# Fitting a nanobody to a UBC core domain

How can one binder satisfy polar strand backbone, greasy side chains and charged groups that lie side by side? Each polar group that gives up water needs a new partner, while apolar surfaces need a close fit. This site, on a UBC core domain-containing protein from Dikarya, poses both problems at once.

The target sequence: MTYWNGTILGPPHSNHANRIYSLSIECGPNYPDEPPKIKFISRVNLPCVDVNTGEVKPTEFHTLRDWKRSYTMETILLELRKEMALPANKKLGQPKEGTTF

The starting nanobody: QVQLQESGGGLVQAGGSLRLSCTTSGFTFSLDFVSWFRQAPGEEREFVGEIAWNGGSTRYADSVKGRFTISRDNAKNTFYLQMNSLKTEDTAVYYCARIFILKGRKGGGPPNPWGQGTQVTVSS

The two are predicted to dock like this:
């Protein structure tokens, strides 16, 4: 079991732009055969993120839903940033910057 | 632990050119991006542009498109921001940052994307 802190800079041309998102990542004993658990600490409005807890919901996020042992924590963070930039998501209203779950 | 260091700032006359460097250390990533930001006194930090680690894609803020070019030299672990046709409004401290940082919790304090930056001053 290993614990990691992550940050993501919100993508340009989106309502996430210029924001820094902090995340908590837990790699269980079966990682990388099983995906890690991912939780946003910084508040974000993103469909794959639980509105109350900040957990990235595996069933709502393709990288975790279709996990492959070749993926890395970097893969997850990059794909989360891409989620923020999707046309459906990039203009979603965002919580006050600096707030946390 | 990822460290980025900016350099190459200075004083330049409007219309001139300057090349900034962003040197990385201690890691190799194939999926990362490096972004350039700038901050003028009294203003919020603003996106300038970014480049994928593999060099395959770039994006720029509208205010610099056509004048600034981001490039990389993987052999030197260095990213460059080439700034041409500089204007007084380009005066700022320039920062490079990775679009994400990972740090093990046993490795100390929270990850900070920002270095000290490098000052660019454009005079008329």
């Amino acid at each position: 079991m290993t614990y990691w802190n992550g940050t993501i800079l919100g993508p340009p041309h989106s309502n996430h732009a210029n924001r820094i998102y902090s995340l908590s990542i837990e790699c269980g004993p079966n990682y990388p055969d099983e995906p890690p658990k991912i939780k946003f600490i910084s508040r974000v409005n993103l469909p794959c993120v639980d509105v109350n807890t900040g957990e990235v919901k595996p069933t709502e996020f393709h990288t975790l839903r279709d996990w492959k042992r070749s993926y890395t924590m970097e893969t997850i963070l990059l794909e989360l940033r891409k989620e923020m930039a999707l046309p459906a998501n990039k203009k979603l209203g965002q919580p006050k910057e600096g707030t946390t779950f | 632990q990822v460290q980025l260091q900016e350099s190459g700032g200075g004083l330049v006359q409007a219309g001139g050119s300057l090349r900034l460097s962003c040197t990385t250390s201690g890691f190799t990533f194939s999926l990362d991006f490096v972004s350039w930001f700038r901050q003028a006194p009294g203003e919020e930090r603003e996106f300038v542009g970014e480049i994928a680690w593999n060099g395959g894609s770039t994006r720029y803020a509208d205010s610099v498109k056509g004048r600034f070019t981001i490039s990389r030299d993987n052999a030197k672990n260095t990213f460059y921001l080439q700034m041409n046709s500089l204007k007084t409004e380009d005066t700022a401290v320039y920062y490079c940052a990775r679009i994400f940082i990972l740090k093990g919790r046993k490795g100390g304090g929270p990850p900070n994307p920002w270095g000290q930056g490098t000052q660019v001053t454009v005079s008329s």

Every structure and binding effect described here is computed, not measured. Numbering is sequential along each chain, with no antibody scheme, and residues are the nanobody's unless assigned to the target. Each variant is compared with the working design, the best so far. At the start, the CDR3 loop runs along a target strand and leans on a neighbouring helix.

## 1. p.Ile101Leu and p.Leu102Arg

Does this variant bind more or less avidly than the starting design?

Less avidly, by prediction. The pose shifts: Leu101 takes over Leu102's packing against target Met73, Glu74 and Leu77, while Arg102 pairs with the backbone of target Asn5. Ile99 loses its backbone hydrogen bond to target Leu9. The helical patch seems to prefer an apolar partner, and the rearrangement may be costly.

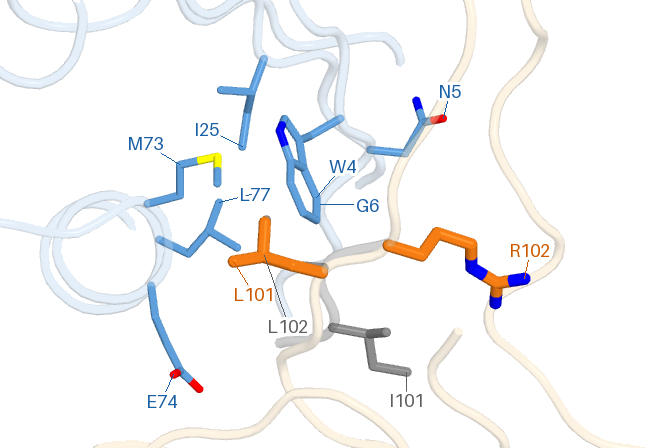
p.Ile101Leu and p.Leu102Arg, old side chains gray and new ones orange, with target Asn5, Met73, Glu74 and Leu77 in blue. The close-ups each come from a single predicted structure, whose polar contacts are dashed; some don't hold up in repeat predictions, and the text doesn't count them.

## 2. p.Leu31Tyr and p.Glu50Leu

Could these mutations weaken the interaction?

Yes, they are expected to weaken it greatly. Leu31 in CDR1 rests on target Thr75, and Glu50 in CDR2 touches target Pro12 and forms a salt bridge with target Arg81. Leucine cannot replace that charge, a plausible cost, but the variant cannot be placed reliably and neither mutation is tested alone.

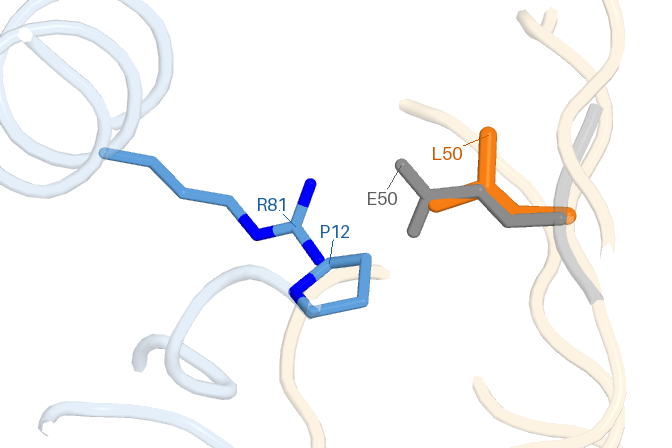
p.Glu50Leu, overlaid on the working design's pose, with target Pro12 and Arg81.

## 3. p.Ile99Asp and p.Lys103Asp

Is binding impaired by these CDR3 mutations?

Yes, predicted binding is severely impaired, and no dependable pose emerges. The original residues pair with the backbone of target Leu9 and Asn5, and Ile99 lies against target Arg81. Aspartate might attract that arginine, but it suits strands poorly and is costly to bury, which may matter more.

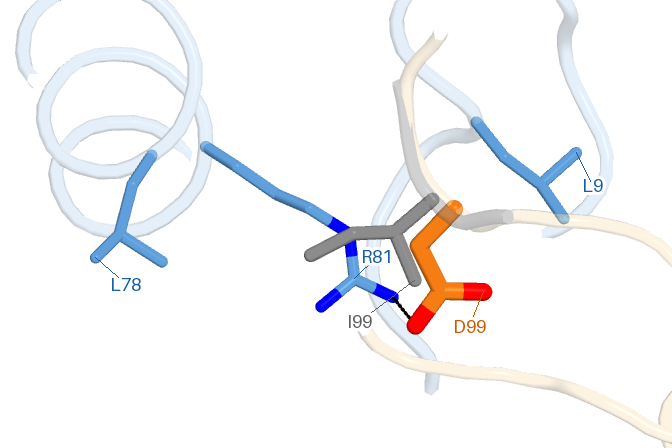
p.Ile99Asp with target Leu9, Leu78 and Arg81.

## 4. p.Phe33Ile and p.Pro110Ala

Does this variant gain or lose affinity?

It gains predicted affinity and becomes the working design. Phe33 in CDR1 only grazes target Leu78, and neither new residue makes steady contact, so the benefit is probably indirect. Elsewhere, Trp53 reaches target Leu78, Phe37 meets target Asn18 and Ser30 hydrogen-bonds to target Glu74, though some other packing is lost.

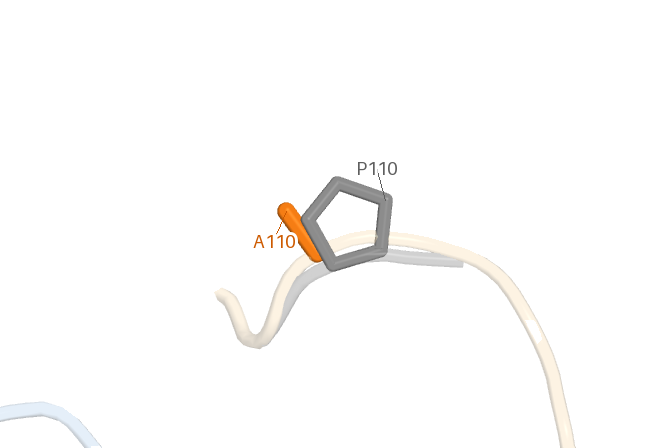
p.Pro110Ala, with no target residue near enough to draw.

## 5. p.Arg59Gln and p.Lys103Ile

What consequence does this pair have for binding?

Essentially none is predicted, so the working design stands. Gln59 in CDR2 still touches target Pro12 and removes a positive charge near target Arg81. Ile103 keeps the backbone bond to target Asn5. The newly gained contacts of Ser30, Phe37 and Trp53 disappear, perhaps offsetting any relief from repulsion.

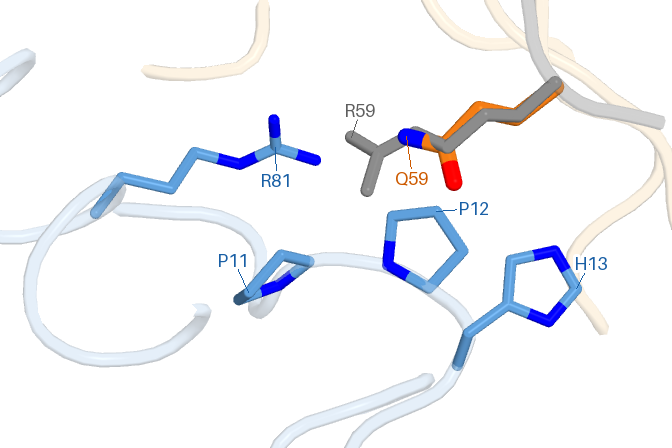
p.Arg59Gln with target Pro12, His13 and Arg81.

## 6. p.Ile101Leu and p.Gly104Leu

Do these mutations strengthen the nanobody's hold?

Yes, modelled binding strengthens, and both are carried forward. Gly104 only brushes target Tyr3 and Trp4, whereas Leu104 packs against that tryptophan. Leu101 retains backbone pairing with target Thr7. Covering the aromatic ring is a plausible source of the gain, although the two mutations cannot be credited separately.

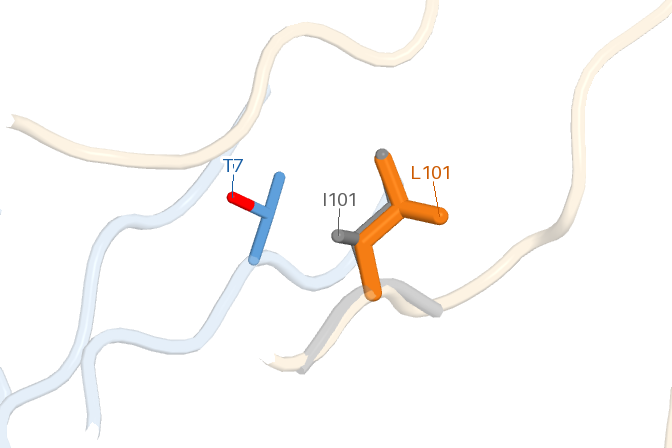
p.Ile101Leu with target Thr7.

## 7. p.Ile99Leu and p.Arg105Trp

Is this variant a more or less avid binder than the working design?

Much less avid, as computed. Trp105 keeps arginine's backbone pairing and packing but loses its hydrogen bonds to target Trp4, Asn5 and Ser24. An indole cannot reproduce a guanidinium group's spread of donors. Leu99 keeps isoleucine's contacts with target Leu9 and Arg81, yet its different shape may also contribute.

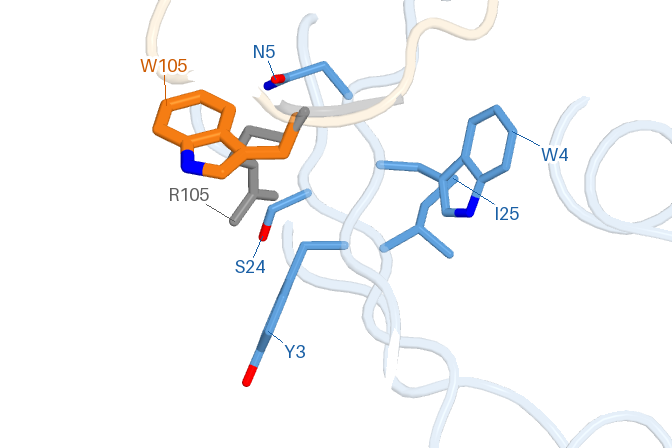
p.Arg105Trp with target Tyr3, Trp4, Asn5 and Ser24.

## 8. p.Phe29Ser and p.Lys103Leu

Could this pair weaken the interaction?

Yes, weakening is predicted. Phe29 in CDR1 has no steady target contact, and Ser29 merely skims target Glu74. Leu103 preserves the backbone bond to target Asn5, while Pro111 trades a hydrogen bond to target Thr7 for packing. These small differences do not clearly explain the loss.

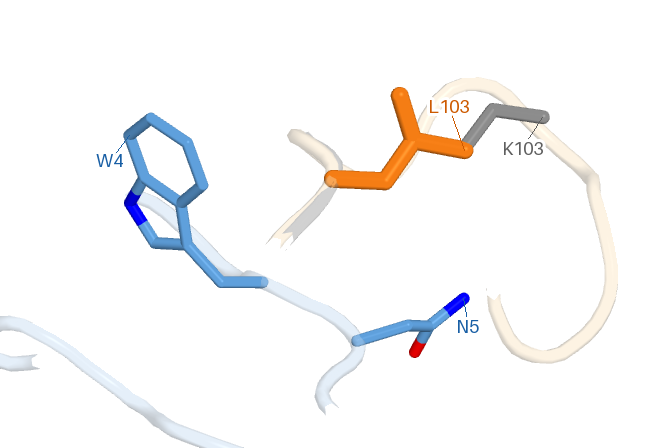
p.Lys103Leu with target Trp4 and Asn5.

## 9. p.Leu31Phe and p.Ile99Leu

Is binding impaired in this variant?

Yes, heavily, according to the prediction. Phe31 hardly reaches target Leu78, and Leu99 keeps its backbone bond while adding packing on target Leu9, so the contacts explain little. Both Leu99 variants fare badly, which suggests that leucine's branching fits poorly here, though each carries a second mutation.

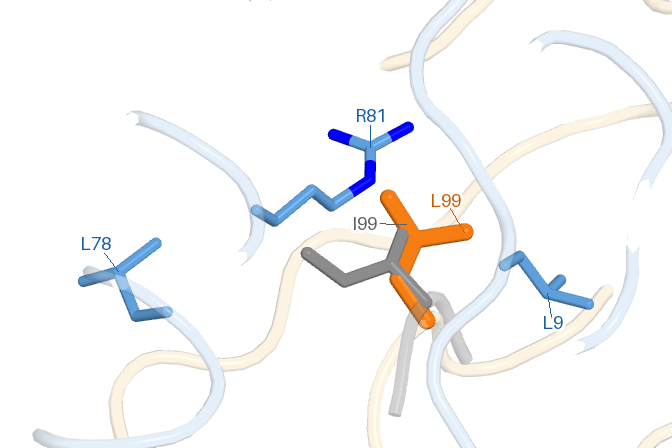
p.Ile99Leu with target Leu9, Leu78 and Arg81.

## 10. p.Leu31Gly and p.Gly109Lys

Is affinity gained or lost here?

Neither: computed affinity is about the same, and the pair is not kept. Leu31 has no steady contact in the working design, so removing its side chain may cost little. Position 109 in CDR3 bonds to target Asn5 through backbone, which lysine supplies as glycine does.

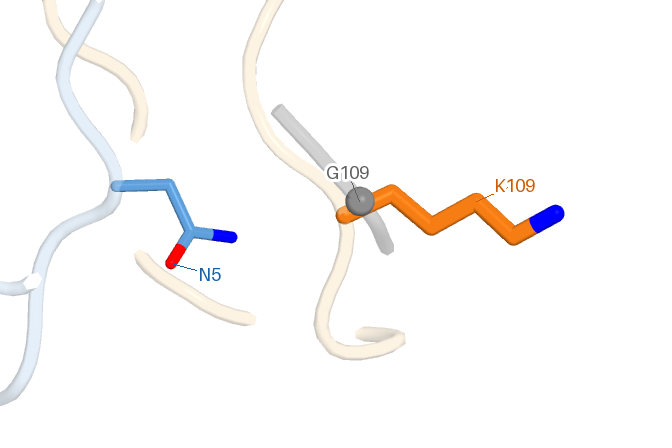
p.Gly109Lys with target Asn5.

## 11. p.Ser35Gly and p.Arg59Lys

What do these mutations do to binding?

Predicted binding becomes stronger, and both join the working design. Lys59 still rests on target Pro12, without arginine's close approach to target Arg81. Gly35 gives up a marginal contact with that same residue, which Phe100 now packs against. Less repulsion or more room may help, although removing the charge in variant 5 brings no net gain.

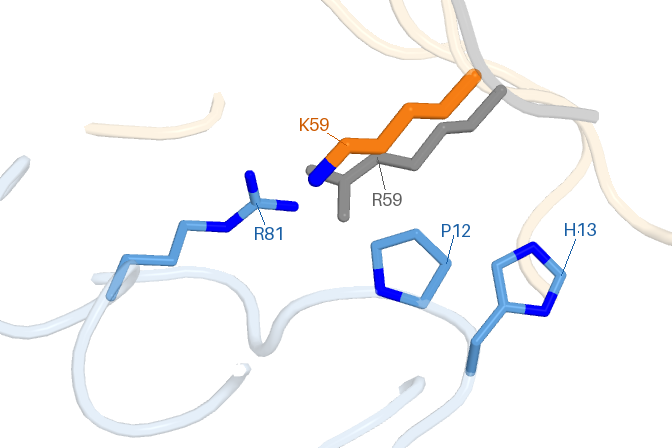
p.Arg59Lys with target Pro12, His13 and Arg81.

## 12. p.Leu102Val and p.Lys103Leu

Does this pair tighten the nanobody's grip?

No, modelled binding gets weaker. Val102 still meets target Met73, Glu74 and Leu77 and adds target Trp4, while Leu103 keeps its backbone bond. No lost contact accounts for the result. Leu103 also appears in weakened variant 8, so valine need not be responsible.

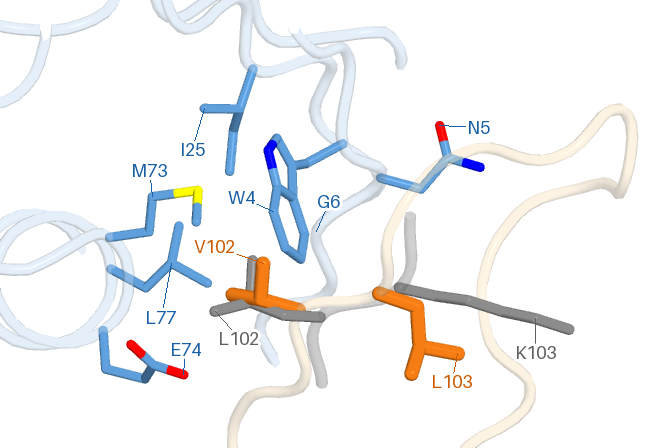
p.Leu102Val and p.Lys103Leu with target Trp4, Asn5, Met73, Glu74 and Leu77.

## 13. p.Leu102Val and p.Ala110Pro

Does this combination bind more or less avidly?

Far less avidly, by prediction. The pose changes, and Val102 leaves the helix to pair with target Asn5. The restored Pro110 meets target Ile41, but Ile99 loses its backbone bond to target Leu9 and Lys59 leaves target Pro12. The new contacts apparently fail to repay these losses.

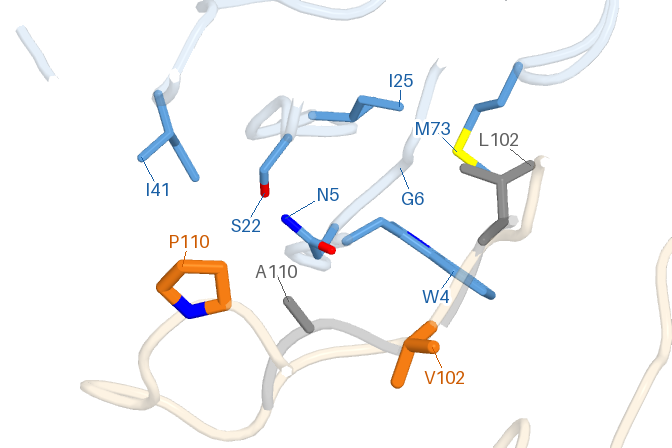
p.Leu102Val and p.Ala110Pro with target Asn5, Ile41 and Met73.

## 14. p.Gly55Ser and p.Ile99Met

Might these mutations weaken the interaction?

Unlikely; it is expected to stay similar, and the working design is unchanged. Position 55 in CDR2 makes no steady contact with either side chain. Met99 reproduces isoleucine's backbone bond and its packing on target Leu9 and Arg81, perhaps because an unbranched, flexible chain adapts to the space.

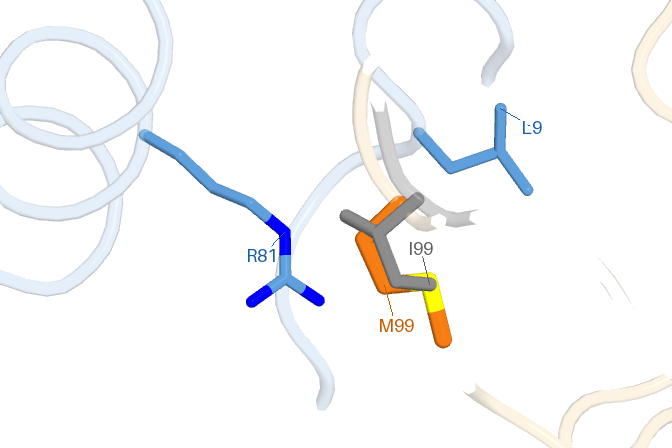
p.Ile99Met with target Leu9 and Arg81.

## 15. p.Ile99Met and p.Leu102Val

Is binding impaired when these two are combined?

Not at all; predicted binding is enhanced, and this becomes the working design. CDR3 shifts along the target strand. Met99 gives up its backbone bond and packs against target Thr7, Ile8, Leu9 and Leu77. Val102 pairs with target Asn5, leaving the helix to Leu101. In CDR1, Thr28 and Phe29 reach target Trp4, and Leu31 reaches target Leu77.

Neither mutation improves the design in its earlier pairings, so they may cooperate: valine suits a strand, and methionine could fill the space that Phe100 vacates.

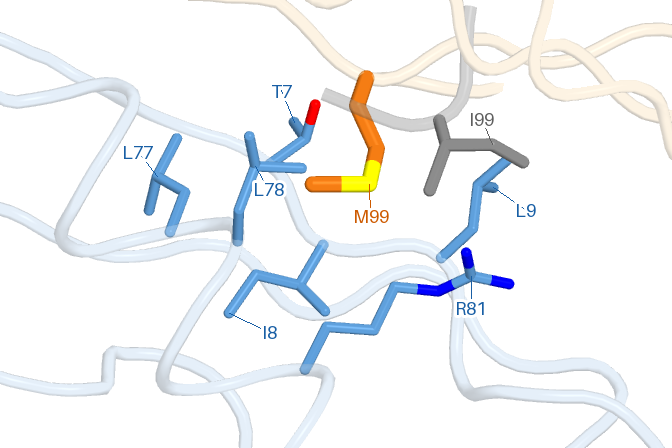
p.Ile99Met with target Thr7, Ile8, Leu9 and Leu77.

## 16. p.Phe100Gln and p.Leu101Tyr

Does affinity rise or fall with this pair?

Computed affinity falls sharply, leaving no trustworthy pose. In the working design, Phe100 bonds to and packs against target Thr7, while Leu101 sits on target Met73, Glu74 and Leu77. Tyrosine may be too bulky or polar for that patch, though glutamine could share the blame.

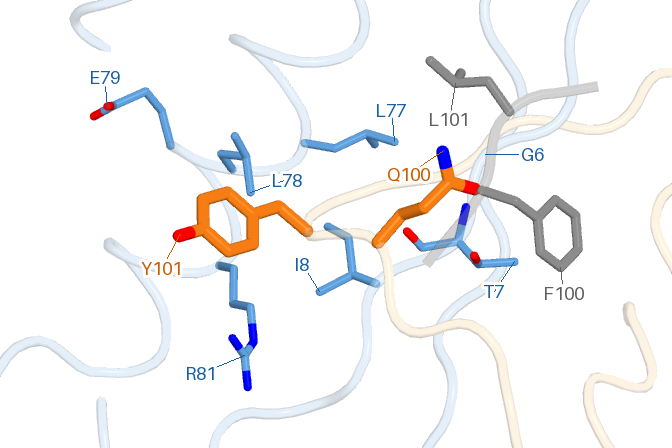
p.Phe100Gln and p.Leu101Tyr, overlaid on the working design's pose, with target Thr7, Leu77, Leu78 and Arg81.

## 17. p.Val102Leu and p.Lys103Ile

How does binding respond to these mutations?

It is predicted to become much weaker. CDR3 slips back to its earlier alignment, with Leu102 on the helix and Ile103 paired with target Asn5. Lys103's packing on target Thr2 and Trp4 is lost, as are the CDR1 contacts gained in variant 15. This supports the inference that Val102 helps hold the shifted alignment when Met99 is present.

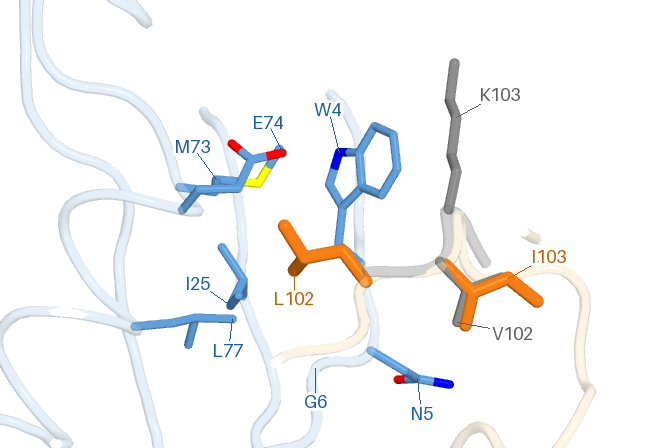
p.Val102Leu and p.Lys103Ile with target Trp4, Asn5, Met73, Glu74 and Leu77.

## 18. p.Phe29Tyr and p.Phe100Leu

Do these mutations strengthen the hold on the target?

No, modelled binding stays roughly level, and they are not kept. Tyr29 meets target Trp4 as phenylalanine does. Leu100 loses packing on target Thr7 but retains the hydrogen bonds, suggesting that an aromatic ring is dispensable there in this pose.

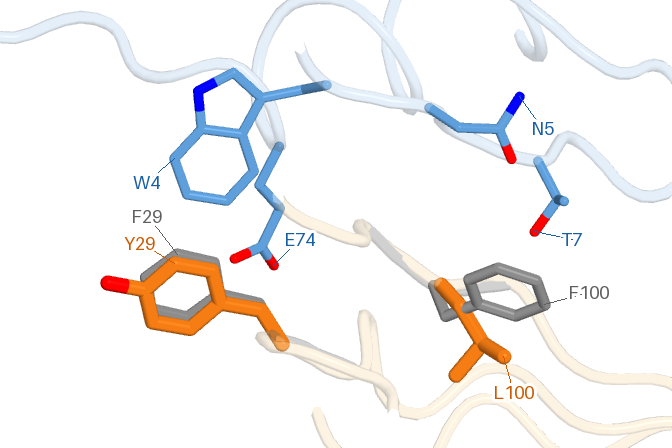
p.Phe29Tyr and p.Phe100Leu with target Trp4, Asn5, Thr7 and Glu74.

## The resulting design and the target's preferences

Variant 15 is the best overall, with a confidently modelled interface and far stronger predicted binding than the start. It carries p.Phe33Ile, p.Ser35Gly, p.Arg59Lys, p.Ile99Met, p.Ile101Leu, p.Leu102Val, p.Gly104Leu and p.Pro110Ala.

Its sequence: QVQLQESGGGLVQAGGSLRLSCTTSGFTFSLDIVGWFRQAPGEEREFVGEIAWNGGSTKYADSVKGRFTISRDNAKNTFYLQMNSLKTEDTAVYYCARMFLVKLRKGGGAPNPWGQGTQVTVSS

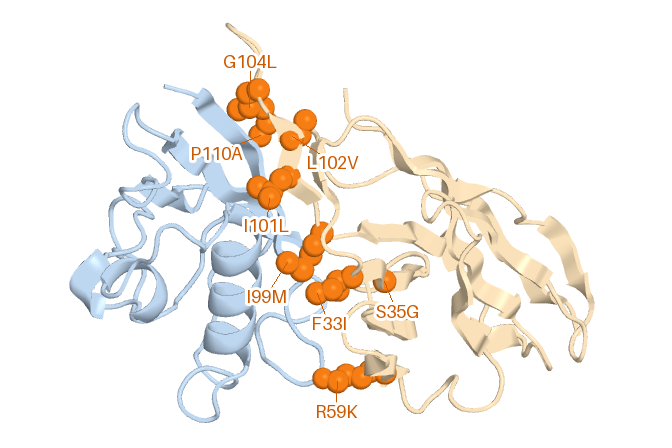
The final complex, with the target pale blue, the nanobody pale orange and side chains that differ from the start as orange spheres.

The predictions favor a CDR3 whose positions 100, 102 and 104 pair with the backbone of target Thr7, Asn5 and Tyr3. Apolar side chains complete the fit: flexible Met99 between strand and helix, together with compact Val102; Leu101 on the helix; and Leu104 on target Trp4. Position 100 accepts phenylalanine or leucine.

Around this core, the favored pose places an aromatic residue 29 and Lys103 against target Trp4, Leu31 on the helix, Glu50 opposite target Arg81, and Lys59 on target Pro12.

The predictions disfavor variants with leucine or aspartate at 99 or 103, Gln100 with Tyr101, or the loss of Glu50 or Arg105 to a hydrophobic residue. These warnings all come from paired mutations, and as Val102 shows, a side chain's value can depend on its neighbours and on how the loop aligns.